Mutating a minibinder against a Pseudomonas phage tail assembly chaperone-like protein

The target was a phage tail assembly chaperone-like domain-containing protein from Pseudomonas.

Target sequence: MSVEMKYYKRPDGIGLPFAFHADGSQDAFILPGLVLMTDAEVQEHIERVTAPQALPADSERQWRDAELAALIWLRDRHRDQLEIGVATTLTAEQFSELLVFMQALRDWPQSEAFPDSAQRPVAPPWIADQSQ

Starting minibinder: SYLLELLKRRAKRMAREEFGFDAELEFDPERQLINVRLTDLEDPDGDPASGSFLAAKGTLDMVEAEEALIDIYEHANSERRKAAARAAQ

Predicted structure:
């Protein structure tokens, strides 16, 4: 029923594998320099991406760390803009909301609701509109 | 699926603003793939480009997913630039 897939990885093996139809119909889209994966390599990656969640507390700490890491550039940009005296991309209110959210993320493991993922700190809506 | 919806929004914005593509992302749960379809905003009737990468809905790593998207976008853009250069000769 399903179309058979072939999988390619970056030469260094870092990052997510790419997938294409085994019949070659998608070969024009294969990025130059990718390496065809063996069946064992494919199975290892599938197991990684489908693995059951770690213990809730470990999973919530990983989520928190990733969220903080994704926000640092916004904080740094605003502070740099202030330092050199140019107009800031974020408003002062947006920057305050960013800092409050980042602090809520740092405090998440100490929250009474931790590690319930349904009770995570909620990002300001405008953050999703930002791109590096 | 909060992360998947966030990824879709960021993916569409990056494609449009940095590359001039309209990106449509679809999650294939049977294969655990994110399928990406790219339409050139300056040539919407042209053949779309595509790419796919392994990603599970419940364990989506935003950094790895965005890096895969950038690779797909850069390749599609490189091919578009080559085609434009050939047409100009």
């Amino acid at each position: 029923m399903s179309v058979e897939m072939k999988y390619y990885k970056r030469p260094d093996g870092i990052g997510l594998p790419f997938a294409f139809h085994a019949d070659g119909s998608q070969d024009a889209f294969i990025l130059p320099g990718l390496v065809l994966m063996t069946d064992a390599e494919v199975q290892e990656h599938i197991e990684r991406v489908t693995a059951p969640q770690a213990l809730p507390a470990d999973s919530e700490r990983q989520w928190r760390d990733a969220e903080l890491a994704a926000l640092i550039w916004l904080r740094d940009r605003h502070r740099d803009q202030l330092e050199i005296g140019v107009a800031t991309t974020l408003t002062a209110e947006q920057f305050s909301e960013l800092l409050v959210f980042m602090q809520a993320l740092r405090d998440w493991p100490q929250s009474e609701a931790f590690p319930d993922s349904a009770q995570r700190p909620v990002a300001p809506p405008w953050i999703a509109d930002q791109s590096q | 699926s909060y992360l998947l919806e966030l990824l879709k929004r960021r993916a569409k914005r990056m494609a449009r603003e940095e590359f001039g593509f309209d990106a449509e992302l679809e999650f294939d749960p049977e294969r655990q793939l994110i399928n990406v379809r790219l339409t050139d905003l300056e040539d919407p009737d042209g053949d779309p480009a595509s790419g796919s990468f392994l990603a599970a809905k419940g364990t989506l790593d935003m950094v790895e997913a965005e890096e895969a998207l950038i690779d797909i976008y850069e390749h599609a853009n490189s091919e578009r630039r080559k085609a434009a250069a050939r047409a100009a000769q």

All structures and binding effects described here were computed, not measured.

Round 1 made the mutations R13S, L54I and E67R. Edited this way, the binder was predicted to bind about as strongly as the starting design, which remained the baseline. On the binder's third strand, isoleucine did what leucine had done, resting against target Y7, P17 and H45 and keeping the backbone hydrogen bond to P17. On the second helix, R67 brought a like charge close to target R10, with no evident net cost. Binder position 13 had no steady contact either way.

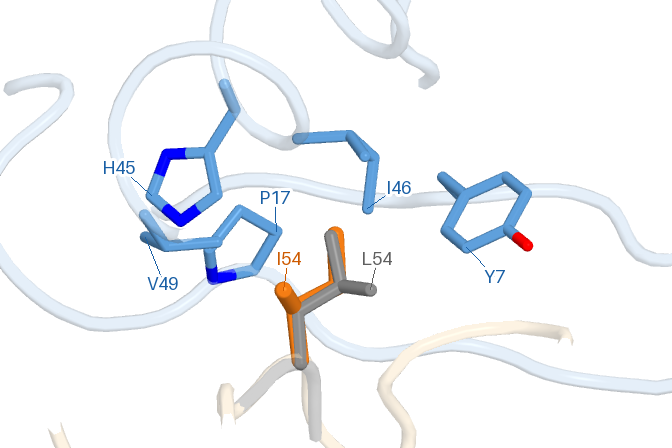
L54I beside target Y7, P17 and H45, with the old side chain in gray, the new one in orange and target residues in blue. The close-ups each come from a single predicted structure, whose polar contacts are dashed; some don't hold up in repeat predictions, and the text doesn't count them.

Round 2 tried L33F and L54R. Think of this pair as a large predicted downgrade to binding. The two strand leucines had covered target A19 and the patch of Y7, P17 and H45, and the variant could not be placed reliably on the target. Extra bulk at 33 or a charge in the largely nonpolar site at 54 could have been responsible.

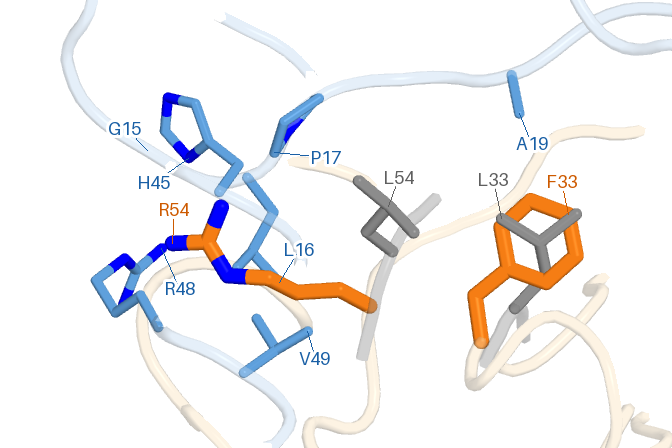
L54R and L33F overlaid on the baseline pose, near target P17, A19, H45 and R48.

In round 3, with E18D and A65V, the binder's modelled hold on the target was essentially unchanged, and the baseline stayed. Position 18, on the first helix, had no steady contact with either acid in place. On the second helix, valine at 65 only grazed target L16, as alanine had, so its extra nonpolar surface apparently found little to cover.

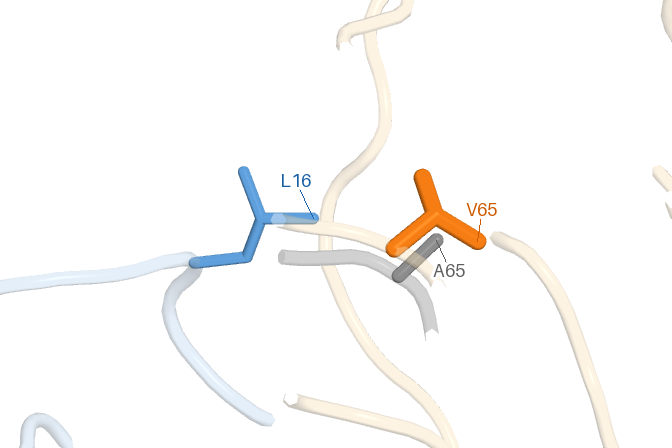
A65V next to target L16.

With S52M and I72V in round 4, predicted binding came out weaker than for the baseline. Binder S52 had paired backbone to backbone with target A19, while I72 on the second helix leaned on target F18. The variant had no dependable pose. Methionine may have crowded the strand pairing, or the shorter valine may have covered F18 less well.

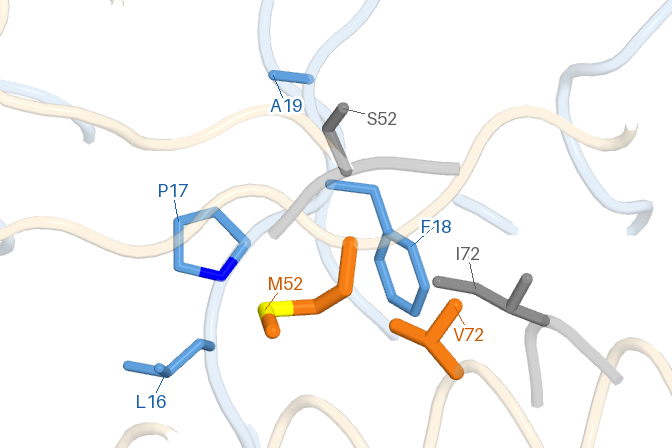
S52M and I72V with target L16, P17, F18 and A19.

Round 5 combined I72V with H75F, and the computed binding verdict was strongly unfavorable. Binder H75 had nestled among target F29, L31 and P32, a helical turn from the contact between I72 and target F18. Phenylalanine might seem suited to such nonpolar neighbors, but no trustworthy placement emerged. Since I72V also appeared in round 4, the loss could not be pinned on H75F alone.

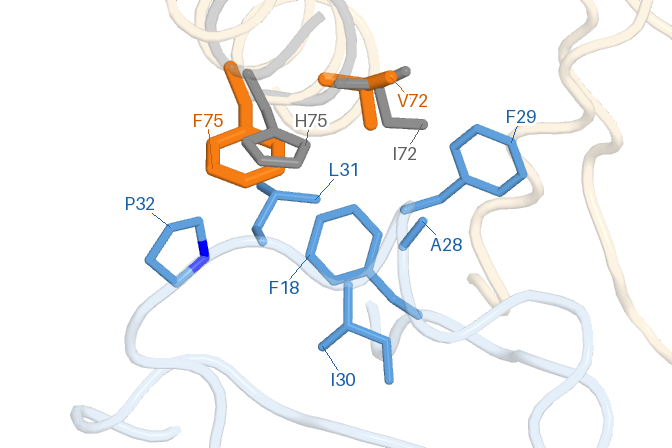
H75F and I72V overlaid on the baseline pose, near target F18, F29, L31 and P32.

Round 6 introduced R31W and E64D, leaving a binder expected to bind far less strongly. In the baseline, loop residue R31 hydrogen-bonded to the backbone of target V3 and lay against M5, while binder E64 met target L16. Tryptophan lacks arginine's flexible reach, and aspartate is a carbon shorter than glutamate. Either could have mattered, but the new pose was too uncertain to tell.

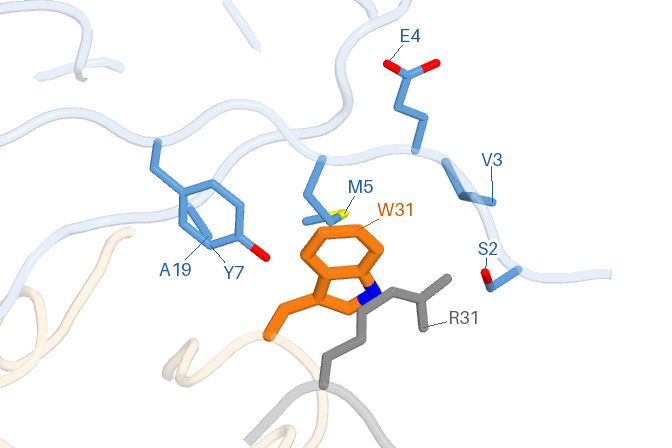
R31W overlaid on the baseline pose, near target S2, V3, E4 and M5.

Round 7 tried R9L and P48L, which amounted to a predicted downgrade to binding. Binder position 9 had no steady contact before or after, and loop position 48 only brushed target F29 in both. Elsewhere, binder L33 and M62 even gained contacts with target M5 and D65, respectively. The contacts did not explain this loss.

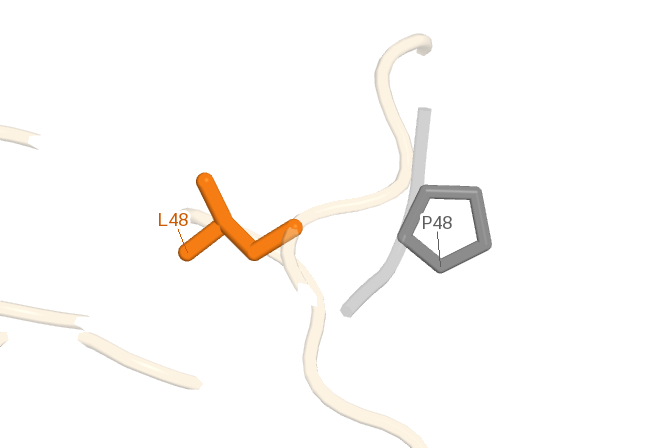
P48L, with the old binder overlaid on the new pose and no target residue near enough to draw.

In round 8, with A49G and G51A, the modelled hold tightened greatly, and this variant became the baseline. Glycine at 51, on the third strand, had made no steady contact, whereas alanine set its methyl group against target F20. In the preceding loop, position 49 largely let go of target F29. Binder D47 took up contact with that ring, S50 switched from it to a hydrogen bond with target Q26, and L33 reached target M5.

Filling a small gap while letting the loop resettle is a plausible explanation, though neither mutation was tested alone.

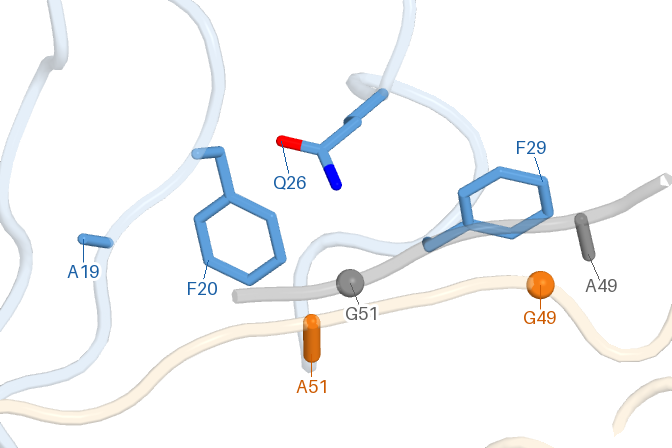
G51A and A49G with target A19, F20, Q26 and F29.

With L3Q and L33R in round 9, predicted binding came out far weaker than for the new baseline. Q3, on the first helix, gained a hydrogen bond to target D65. On the second strand, R33 kept target M5 but lost A19, while binder R31 came away from target V3 and M5, and binder D47 from F29. A long, charged side chain probably suited leucine's nonpolar site poorly.

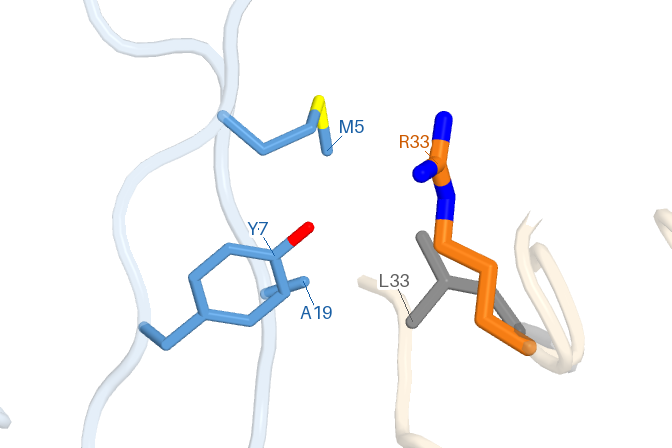
L33R beside target M5, Y7 and A19.

Round 10 brought L6F, R13V and E67W, and the computed verdict on binding was strongly unfavorable. In this baseline, unlike the starting design, binder R13 formed a salt bridge with target D76, which valine cannot make. Binder L6 and E67 had only skimmed target A69 and R10, respectively, and large aromatic rings may not have fitted there. Without a reliable pose, the cause remained open.

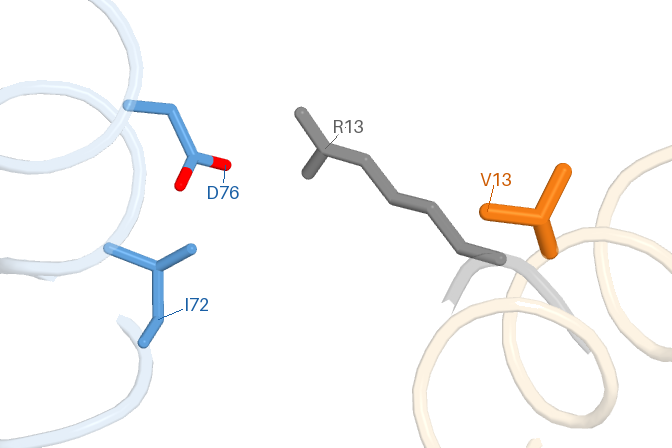
R13V overlaid on the baseline pose, near target I72 and D76.

Round 11 made A11G, L54V and E79R. So edited, the binder was predicted to bind more strongly, and all three mutations were carried forward. On the second helix, E79 had made no steady contact, but arginine reached the backbone of target A28 with a hydrogen bond and lay along F29. Its long chain and hydrogen-donating tip suit that double role, making it a likely, though unproven, source of the gain.

Binder V54 kept leucine's contacts and the backbone bond to target P17. Position 11 stayed out of the interface, and binder T59 lost touch with target Q53.

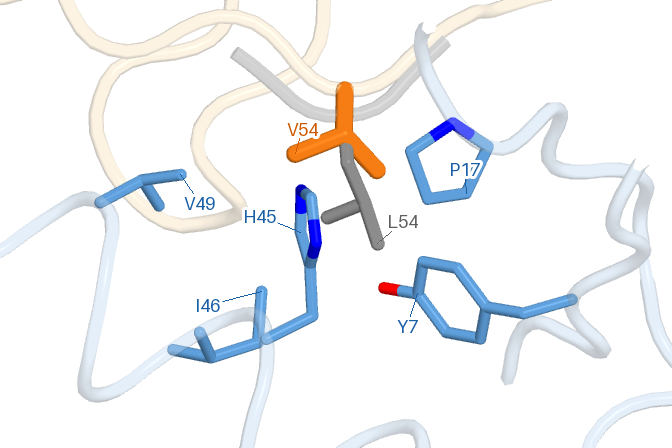
L54V among target Y7, P17, H45, I46 and V49.

Round 12 tried two loop mutations, D45G and D61P. Think of them as neutral for predicted binding, so neither was kept. Binder D61 had formed salt bridges with target R61 and R64, but also sat near the like charge of target D65. Proline exchanged all this for a nonpolar contact with target L16, perhaps an even trade. Position 45 had no steady contact in either form.

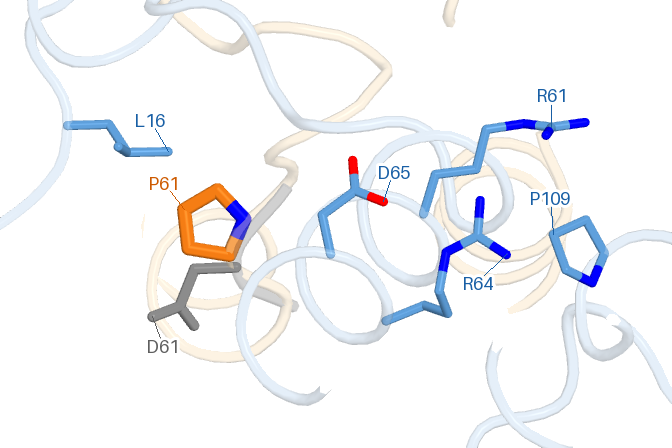
D61P with target L16, R61, R64 and D65.

In round 13, with L33W and G49Y, the predicted hold loosened sharply. Binder L33 had fitted against target M5 and A19, and G49 had just grazed target F29. With large rings at both positions, no convincing bound arrangement was found. Crowding seemed plausible, and this echoed the losses when larger residues replaced L33 in rounds 2 and 9, each time alongside another mutation.

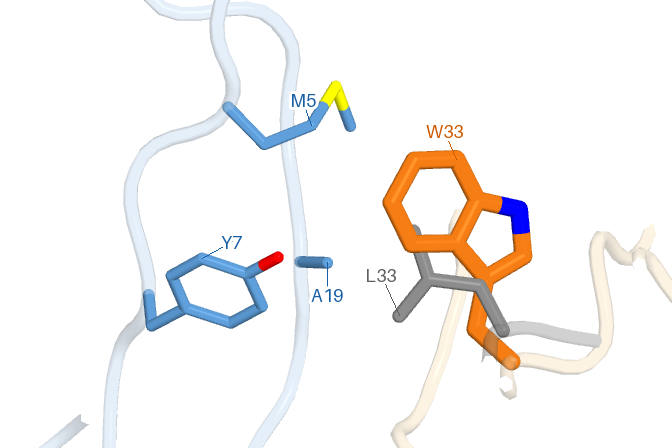
L33W beside target M5, Y7 and A19.

With R10H and G58S in round 14, computed binding came out about equal to the baseline, which stood. Binder R10, on the first helix, had made only glancing contact with target I72, as had loop residue G58 with target Q53. Neither replacement made a steady contact, but there had apparently been little to lose.

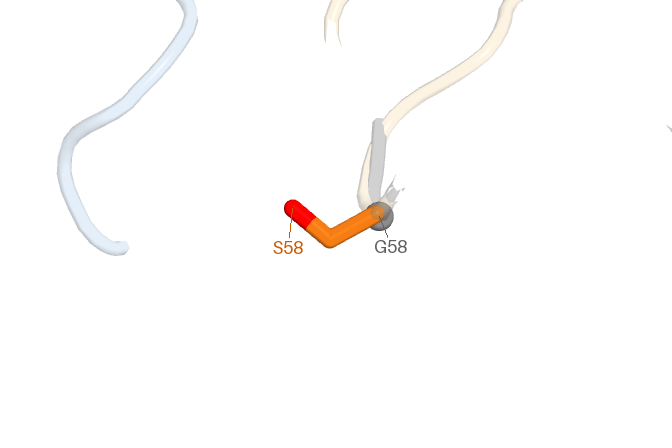
G58S, with the old binder overlaid on the new pose and no target residue near enough to draw.

For V63F and D71E in round 15, the predicted binding verdict was neutral, and neither was adopted. Both sat on the second helix. Glutamate at 71 preserved the salt bridge to target R10 and also reached F18, while phenylalanine at 63 lost valine's contacts with target R64 and R106. The gain and loss may have cancelled, or both may have been minor.

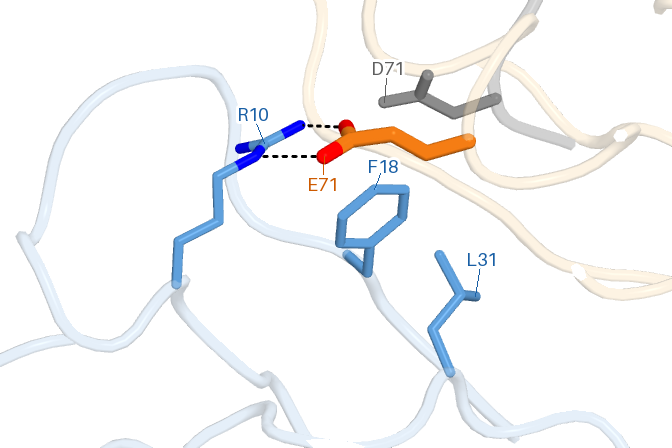
D71E with target R10, F18 and L31.

Round 16 introduced D61S and A68H, giving a binder expected to bind less strongly. Serine dropped the salt bridges to target R61 and R64. Histidine, on the second helix, kept alanine's contact with target F18 and added contact with L16, including a hydrogen bond to its backbone. Meanwhile binder Q32 parted from target T50. The larger residue at 68 may have shifted the fit, since losing the same salt bridges had carried no net cost in round 12.

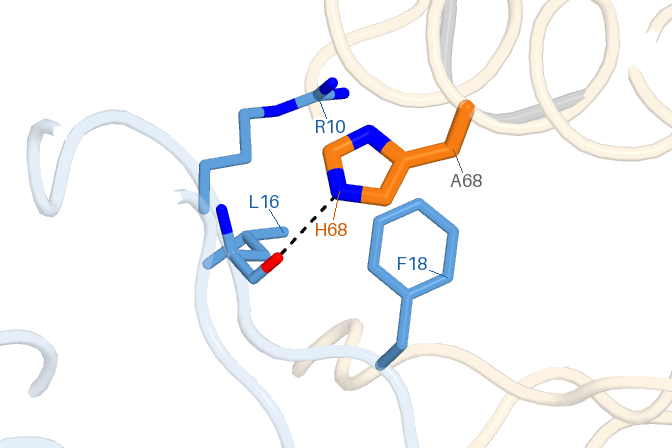
A68H near target R10, L16 and F18, with the old binder overlaid on the new pose.

Round 17 tried Q32P and D61L. This pair was a predicted upgrade to binding and became the baseline. In the loop before the second strand, proline kept glutamine's contact with target T50 and added I46, plausibly because its compact nonpolar ring suited that face of the target helix. Binder L61 had no steady contact, giving up both the salt bridges and the nearby like charge, but its neighbors T59 and L60 settled against target V49 and L16, respectively. Either mutation could have supplied the gain.

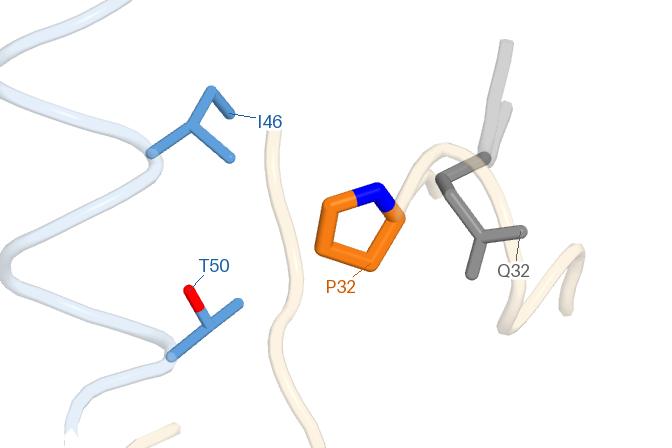
Q32P beside target I46 and T50.

The round 17 design was the best overall, with a confidently modelled interface and far stronger predicted binding than the start. It carried A11G, Q32P, A49G, G51A, L54V, D61L and E79R.

Final sequence: SYLLELLKRRGKRMAREEFGFDAELEFDPERPLINVRLTDLEDPDGDPGSASFVAAKGTLLMVEAEEALIDIYEHANSRRRKAAARAAQ

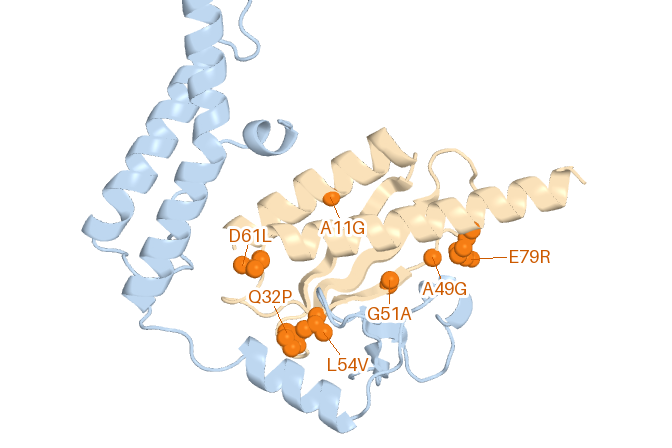
The whole final complex, with the target in pale blue, the binder in pale orange and side chains that differ from the start as orange spheres.

Against this target, the predictions favored a binder strand that paired with the target backbone, through position 52 to A19 and position 54 to P17. Around it they favored closely fitting nonpolar side chains: alanine at 51 against target F20, phenylalanine at 53 over L16 and F18, a branched aliphatic residue at 54 by Y7 and H45, and leucine at 33 against M5 and A19. The best design also had glycine at 49, serine at 50 bonding to target Q26, proline at 32 against I46 and T50, and arginine at 31 reaching the backbone of V3.

On the second helix, the favored binder covered target F18 with A68 and I72, met target R10 with an acid at 71, and engaged the region around target F29 with H75 and R79. Salt bridges from position 61 appeared dispensable. The first helix offered less certain guidance, because its target partners shifted from residues such as I72 and D76 to E67 and the stretch from A123 to D129.

The predictions disfavored variants with bulky or charged residues at 33, arginine at 54, large rings at 31, 49 or 75, more bulk at 52 or 68, or a shorter side chain at 72. Each of those mutations came with another, so they are best treated as cautions.